# Substitutions in a minibinder against thioredoxin

The target was thioredoxin from an unclassified Leptotrichia.

Target sequence: MGELINYNGEGFLNEMLAEDSITLVDFSAIWCGPCQMLKPVLEEVAKTTDYKVIKVDVDQSGDLAVEYEIRSVPTIIVFKNGKQEDRLTGFMTKDEIIQKVNKYL

Starting binder: DAELYARAERLLREFERFFERAEREGRRRIFPLHGFNESIRRNLRREFSRAKTPEQKRAVIERYSRILEKLERLANQ

Backbone model:
Amino acid sequence: MGELINYNGEGFLNEMLAEDSITLVDFSAIWCGPCQMLKPVLEEVAKTTDYKVIKVDVDQSGDLAVEYEIRSVPTIIVFKNGKQEDRLTGFMTKDEIIQKVNKYL
Amino acid sequence: DAELYARAERLLREFERFFERAEREGRRRIFPLHGFNESIRRNLRREFSRAKTPEQKRAVIERYSRILEKLERLANQ
Repeated sequence: MGELINYNGEGFLNEMLAEDSITLVDFSAIWCGPCQMLKPVLEEVAKTTDYKVIKVDVDQSGDLAVEYEIRSVPTIIVFKNGKQEDRLTGFMTKDEIIQKVNKYL
Repeated sequence: DAELYARAERLLREFERFFERAEREGRRRIFPLHGFNESIRRNLRREFSRAKTPEQKRAVIERYSRILEKLERLANQ
């Protein structure tokens, strides 16, 4: 169990992905209302699950946003063992996120 | 290696030209392109500078070349 990690632009995101569990990468922006509503939800997910949760600000990491072909915010990419398994777009509750991610456990 | 530095500089100029074209054509509503231009070029410079070997520097150039290609595809949608 942990805390929401803010990607600060240092190092490679691929090296931060969990090897043996789920990593959720939330592509977000300060100007995005639904993103701000999602932040406390993701903080709770990080505290109550084994998932690693990383937040990326698309205005600070436009390269990552383009690389992962992000077309809207918020978008959560679900990684398992370094591979993209799913994309979740828009605001979601903790229970909705966990329900969708459970199929990759 | 002077050749790798020249390639990095050319790639930086290609990003700048892309965003100038996108602004002229009114495509900024697809993305908040202003922040993208600055962050992409800053991050390219940083990663290229941090790469210690010619192979690592080539990898940075290749990565950002792919990013430019993706950016161009997204802009055409």

All structures and effects on binding here are computed predictions, plausible guesses rather than measurements.

## Round 1: S39V and I67T

Binder S39, in helix 2, touched target Q60 and hydrogen-bonded to the G62 backbone. Binder I67, in helix 3, lay against target D63, V66 and E67.

The pair brought a large predicted loss against the starting design, which remained the reference. No reliable binding position emerged. Valine lacks serine's hydroxyl and threonine is less hydrophobic than isoleucine, so either could have been responsible.

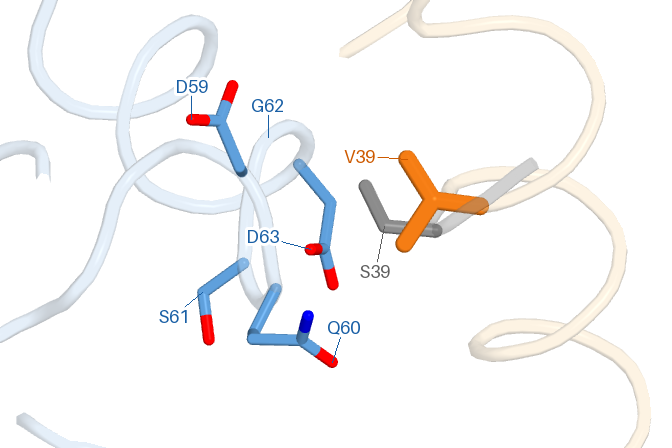
S39V (old side chain gray, new orange) beside target D59 through D63 (blue). Each close-up shows one of several predicted models, with close polar atoms joined by dashes; only those that persist from model to model count as bonds in the text.

## Round 2: S39A and R50Q

The same serine became alanine, while helix 2's R50, which grazed target E10 and G11, became glutamine. Predicted affinity was much lower.

A39 still touched target Q60 but lost the G62 bond, and Q50 made no lasting contact. Both serine replacements suggest that the hydroxyl matters, though neither was tested alone.

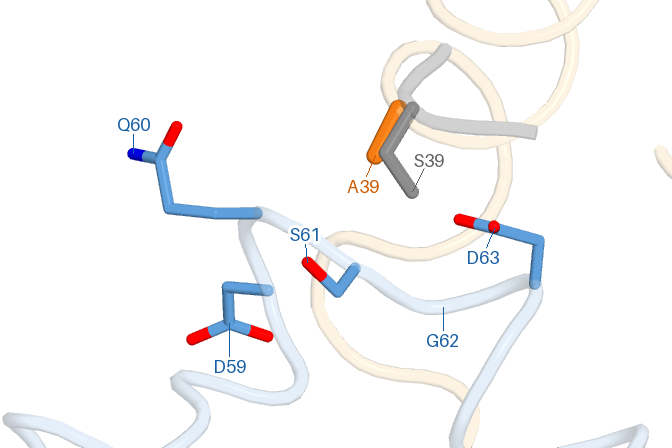
S39A beside target Q60 and G62.

## Round 3: E47D

E47, in helix 2, only brushed target G9 and F12. Shortening it gave a predicted gain, and this became the reference.

D47 sat near the like-charged target D63, which hardly explains the gain. The benefit may have been indirect: binder R46 now leaned on target G9, binder R50 bonded to that glycine's backbone, and binder R63 gained a salt bridge to target D63.

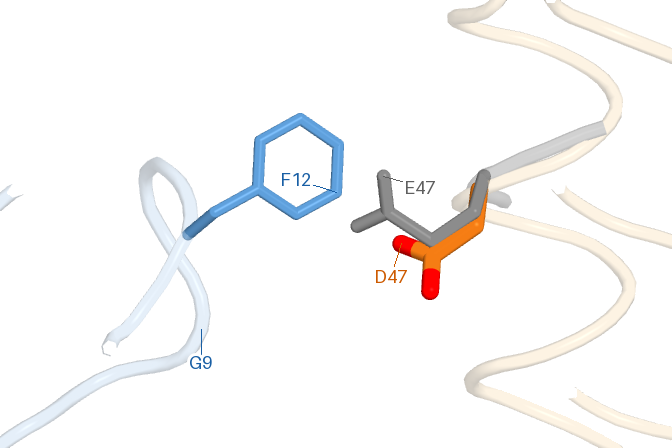
E47D with target G9 and F12.

## Round 4: R63K and R73Y

Both helix 3 arginines formed salt bridges, R63 with target D63 and E67, and R73 with target E69. The variant was inferior by the score.

Neither replacement held a contact. Tyrosine has no charge, and lysine may lack the reach to span two carboxylates.

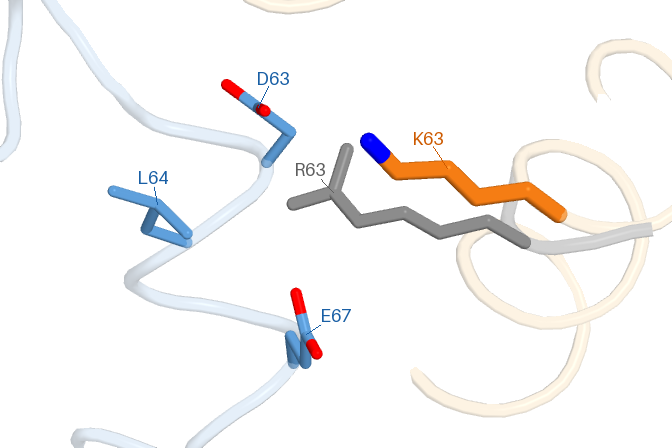
R63K with target D63 and E67.

## Round 5: G35A and R63Q

G35, in helix 2, scarcely reached target D59, while R63 bridged target D63 and E67. Predicted affinity decreased.

A35 rested on target D59, but Q63 disengaged. The lost salt bridges probably outweighed the added packing.

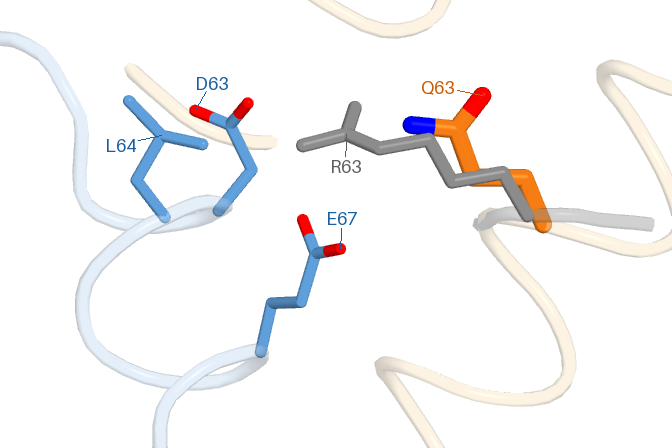
R63Q with target D63, L64 and E67.

## Round 6: L74Y

L74, late in helix 3, lightly touched target R71. Tyrosine left predicted affinity about the same, so the reference stood.

Y74 hydrogen-bonded to target E69 and lay against it and R71. However, binder K70 stopped packing against target E67, perhaps cancelling the benefit.

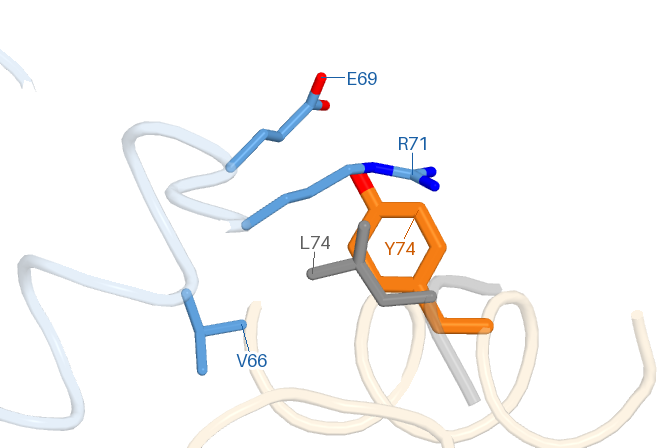
L74Y among target V66, E69 and R71.

## Round 7: F31S, R63Y, Y64W and Q77V

Loop residue F31 covered target I70, R71 and S72. R63 had its salt bridges, neighbouring Y64 rested on target D63, and terminal Q77 bonded to target R71. The result was far inferior by the score.

Y63 and W64 still met target D63, but the salt bridges were gone, S31 made only glancing contact and V77 nothing steady. Binder R42 and N43 also lost hydrogen bonds, so the damage may have been cumulative.

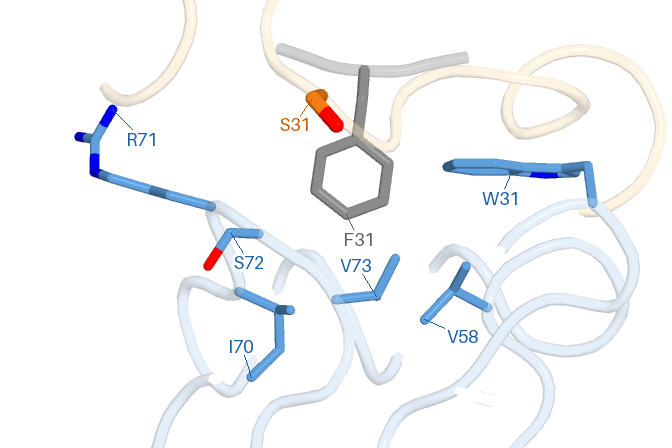
F31S near target W31, I70, R71 and S72.

## Round 8: F36M and R46T

In helix 2, F36 nestled among target V58, G62, A65 and V66, and R46 bonded to the target G9 backbone. Replacing both produced a predicted loss.

M36 reached only target V66, and T46 lost contact. A flexible methionine probably fills this patch less well than a ring, though its effect was not isolated.

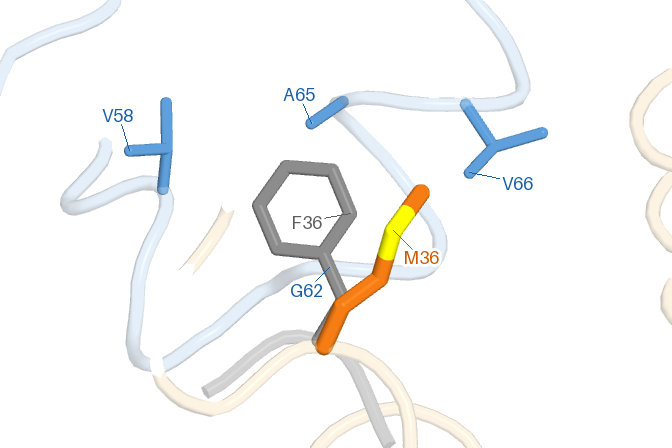
F36M among target V58, G62, A65 and V66.

## Round 9: N43D

N43, in helix 2, hydrogen-bonded to the target's Q60 backbone and to its D63. This single substitution sharply decreased predicted affinity.

The binder could no longer be placed with confidence. Asparagine's amide donates hydrogen bonds, whereas the similarly sized aspartate cannot and would likely repel target D63.

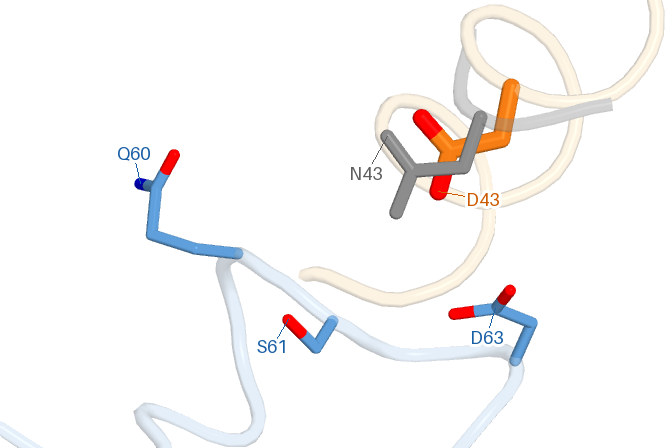
N43D beside target Q60, S61 and D63.

## Round 10: F31H, F36N, N43D and L71F

N43D returned alongside changes to F31, which covered target I70 to S72, and to F36 and helix 3's L71, which both touched target V66. A large predicted loss followed.

No dependable complex was modelled. N43D alone had done that, so little can be inferred about the others.

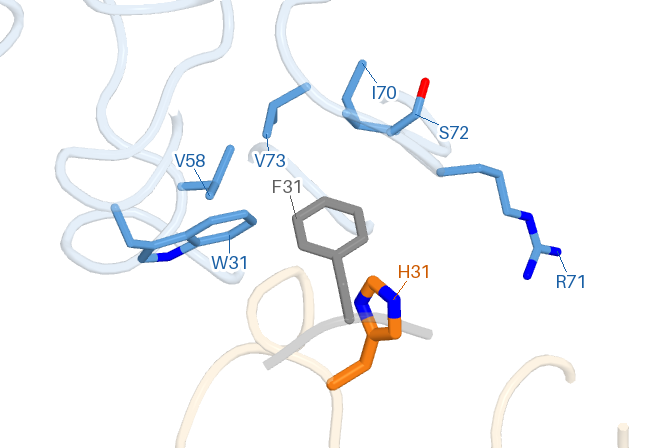
F31H near target W31 and I70 through V73.

## Round 11: Q77Y

The binder's last residue, Q77, hydrogen-bonded to target R71. The tyrosine variant was level by the score and was not kept.

Y77 found no stable partner, suggesting that this bond at the chain's end contributed little.

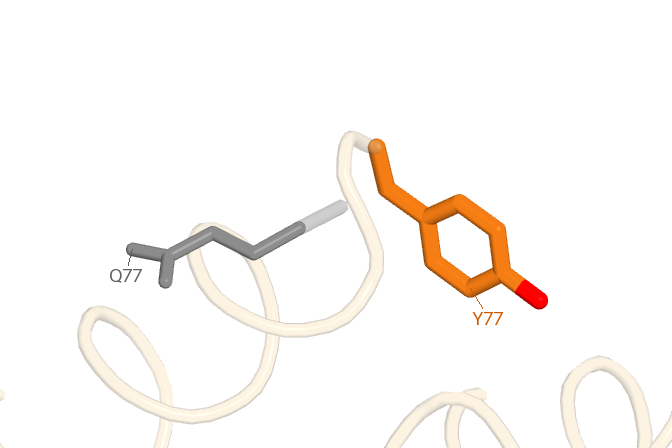
Q77Y, with the old binder overlaid on the new pose and no target residue near enough to draw.

## Round 12: P32D, I67E, L71D and L74I

Loop residue P32 sat against target W31. I67 and L71 shared target V66, and L74 grazed target R71. Predicted affinity fell far below that of the reference.

The binding position became uncertain. Plausibly, the new carboxylates removed hydrophobic cover from target V66 and were repelled by the acids around it.

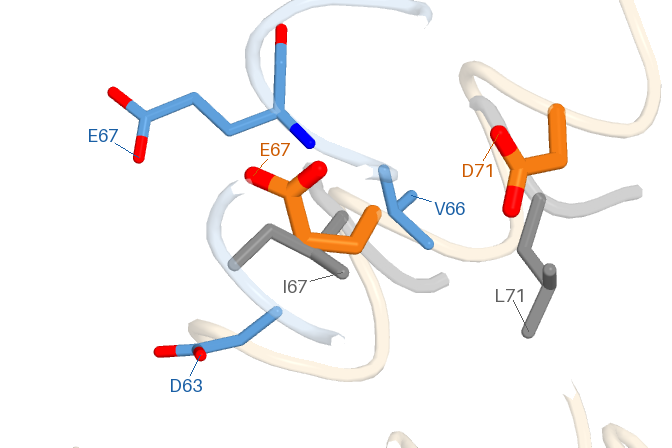
I67E and L71D facing target D63, V66 and E67.

## Round 13: Y64M

The ring of Y64 lay against target D63. With methionine, predicted affinity was lower.

M64 lost that contact, although binder L44 picked one up with the same aspartate. A rigid ring probably holds this spot better.

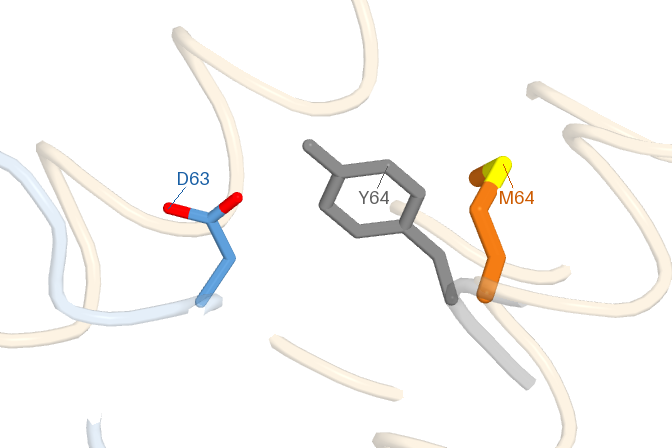
Y64M beside target D63.

## Round 14: K70F

K70, in helix 3, bonded to the target's E67 backbone and formed a salt bridge with its E69. Phenylalanine was inferior by the score.

F70 touched target V66 and E69 but could make neither polar interaction. Packing apparently did not replace a positive charge here.

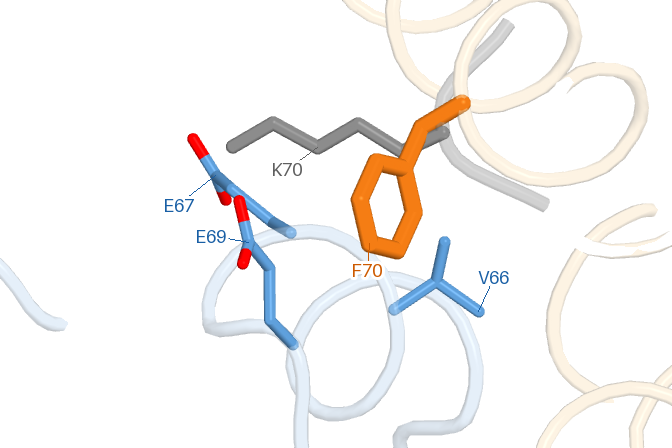
K70F with target V66, E67 and E69.

## Round 15: G35S and I67V

G35 hardly met target D59, while I67 spanned target D63, V66 and E67. Predicted affinity increased, and both substitutions joined E47D in the reference.

S35 touched and hydrogen-bonded to target D59, and V67 kept hydrophobic contact with target V66. The new bond is a plausible cause, but the two effects were not separated.

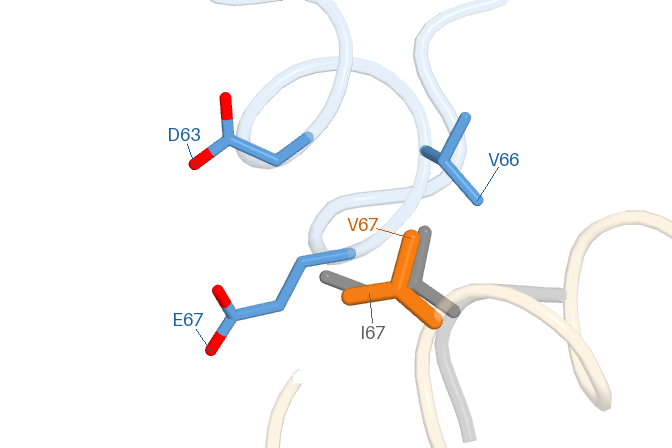
I67V facing target D63, V66 and E67.

## Round 16: P32Q, F36W, Y64F and L74R

P32 touched target W31 and V58, and F36 occupied the patch around target A65. Y64 now hydrogen-bonded to target D63, and L74 brushed target V66 and R71. The combination was superior by the score and became the reference.

Q32 kept target W31 and bonded to target D59. W36 stayed in the patch and bonded to the target V58 backbone, while R74 bonded to the target I70 backbone despite the positive target R71 nearby. F64 lost its hydrogen bond but retained its packing. The added bonds may have helped collectively.

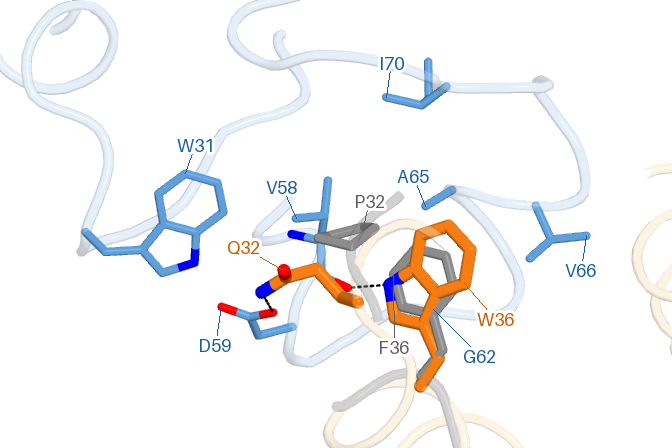
F36W and P32Q with target W31, V58, D59 and A65.

## Round 17: F31Y, N43L, R50Y and V67K

F31 now touched target W31, S72 and V73. N43 bonded to target Q60 and D63, R50 bonded to target G9, and V67 lay on target D63 and V66. The predicted loss was large.

No trustworthy binding position remained. Leucine's inability to make asparagine's bonds is a likely contributor, given round 9, though the other substitutions may share the blame.

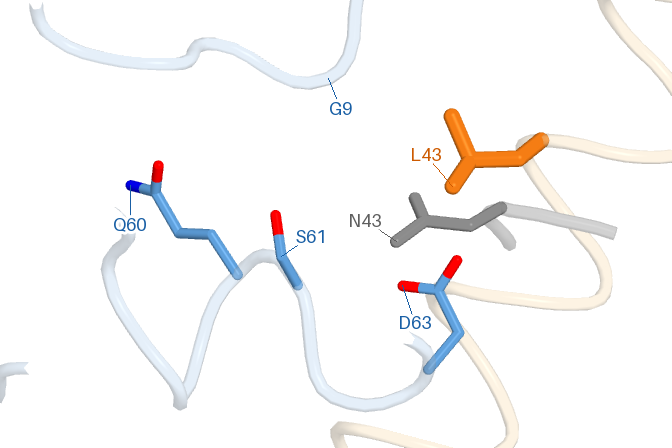
N43L near target G9, Q60 and D63.

## Round 18: R74M

R74 bonded to the target's I70 backbone and lay against its R71. Predicted affinity was essentially unchanged, so arginine stayed.

M74 settled against target V66 and E69 instead. Together with round 6, this suggests a tolerant position.

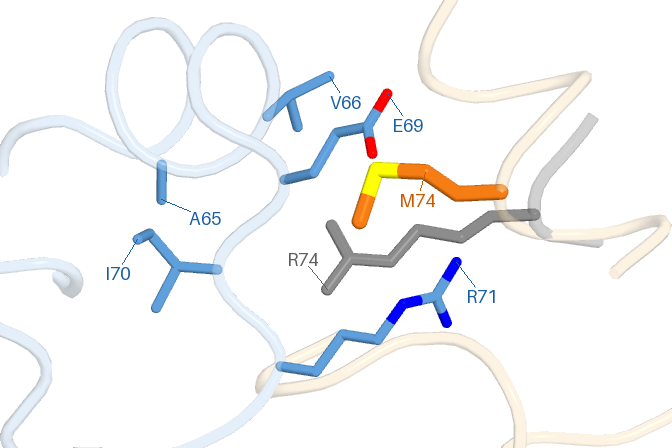
R74M among target V66, E69, I70 and R71.

## The resulting design

The best design came from round 16 and carried P32Q, G35S, F36W, E47D, Y64F, I67V and L74R. Its predicted affinity was far higher than at the start, and its interface was modelled with confidence.

Final binder: DAELYARAERLLREFERFFERAEREGRRRIFQLHSWNESIRRNLRRDFSRAKTPEQKRAVIERFSRVLEKLERRANQ

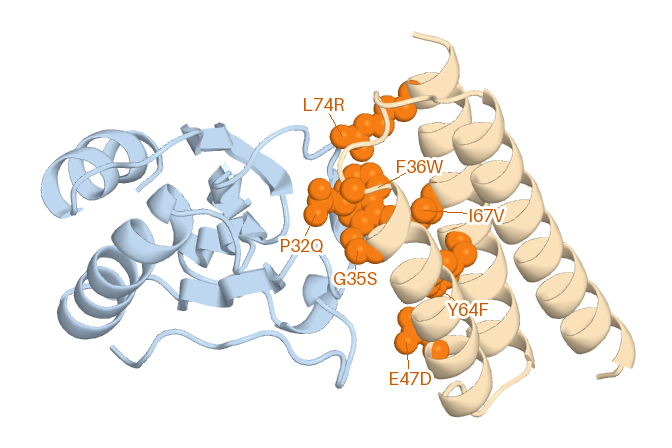
The final complex, with the target pale blue, the binder pale orange and the substituted side chains as orange spheres.

## What this target wants

The predictions favor hydrogen-bond donors along binder helix 2, facing target D59 to D63. The evidence is clearest for N43, while S39 and S35 were only tested in combinations. Aspartate is favored over glutamate at binder position 47.

For packing, they favor aromatic rings at binder positions 36 and 64, probably also 31, and aliphatic side chains at 67 and 71 against target V66. Positive charges at binder R63 and K70 suit target D63, E67 and E69. Binder positions 74 and 77 appear more forgiving.

The changes to avoid are an acid at binder position 43, probably also at 67 and 71, methionine in place of the interface rings, and removal of the central hydrogen bonds or salt bridges.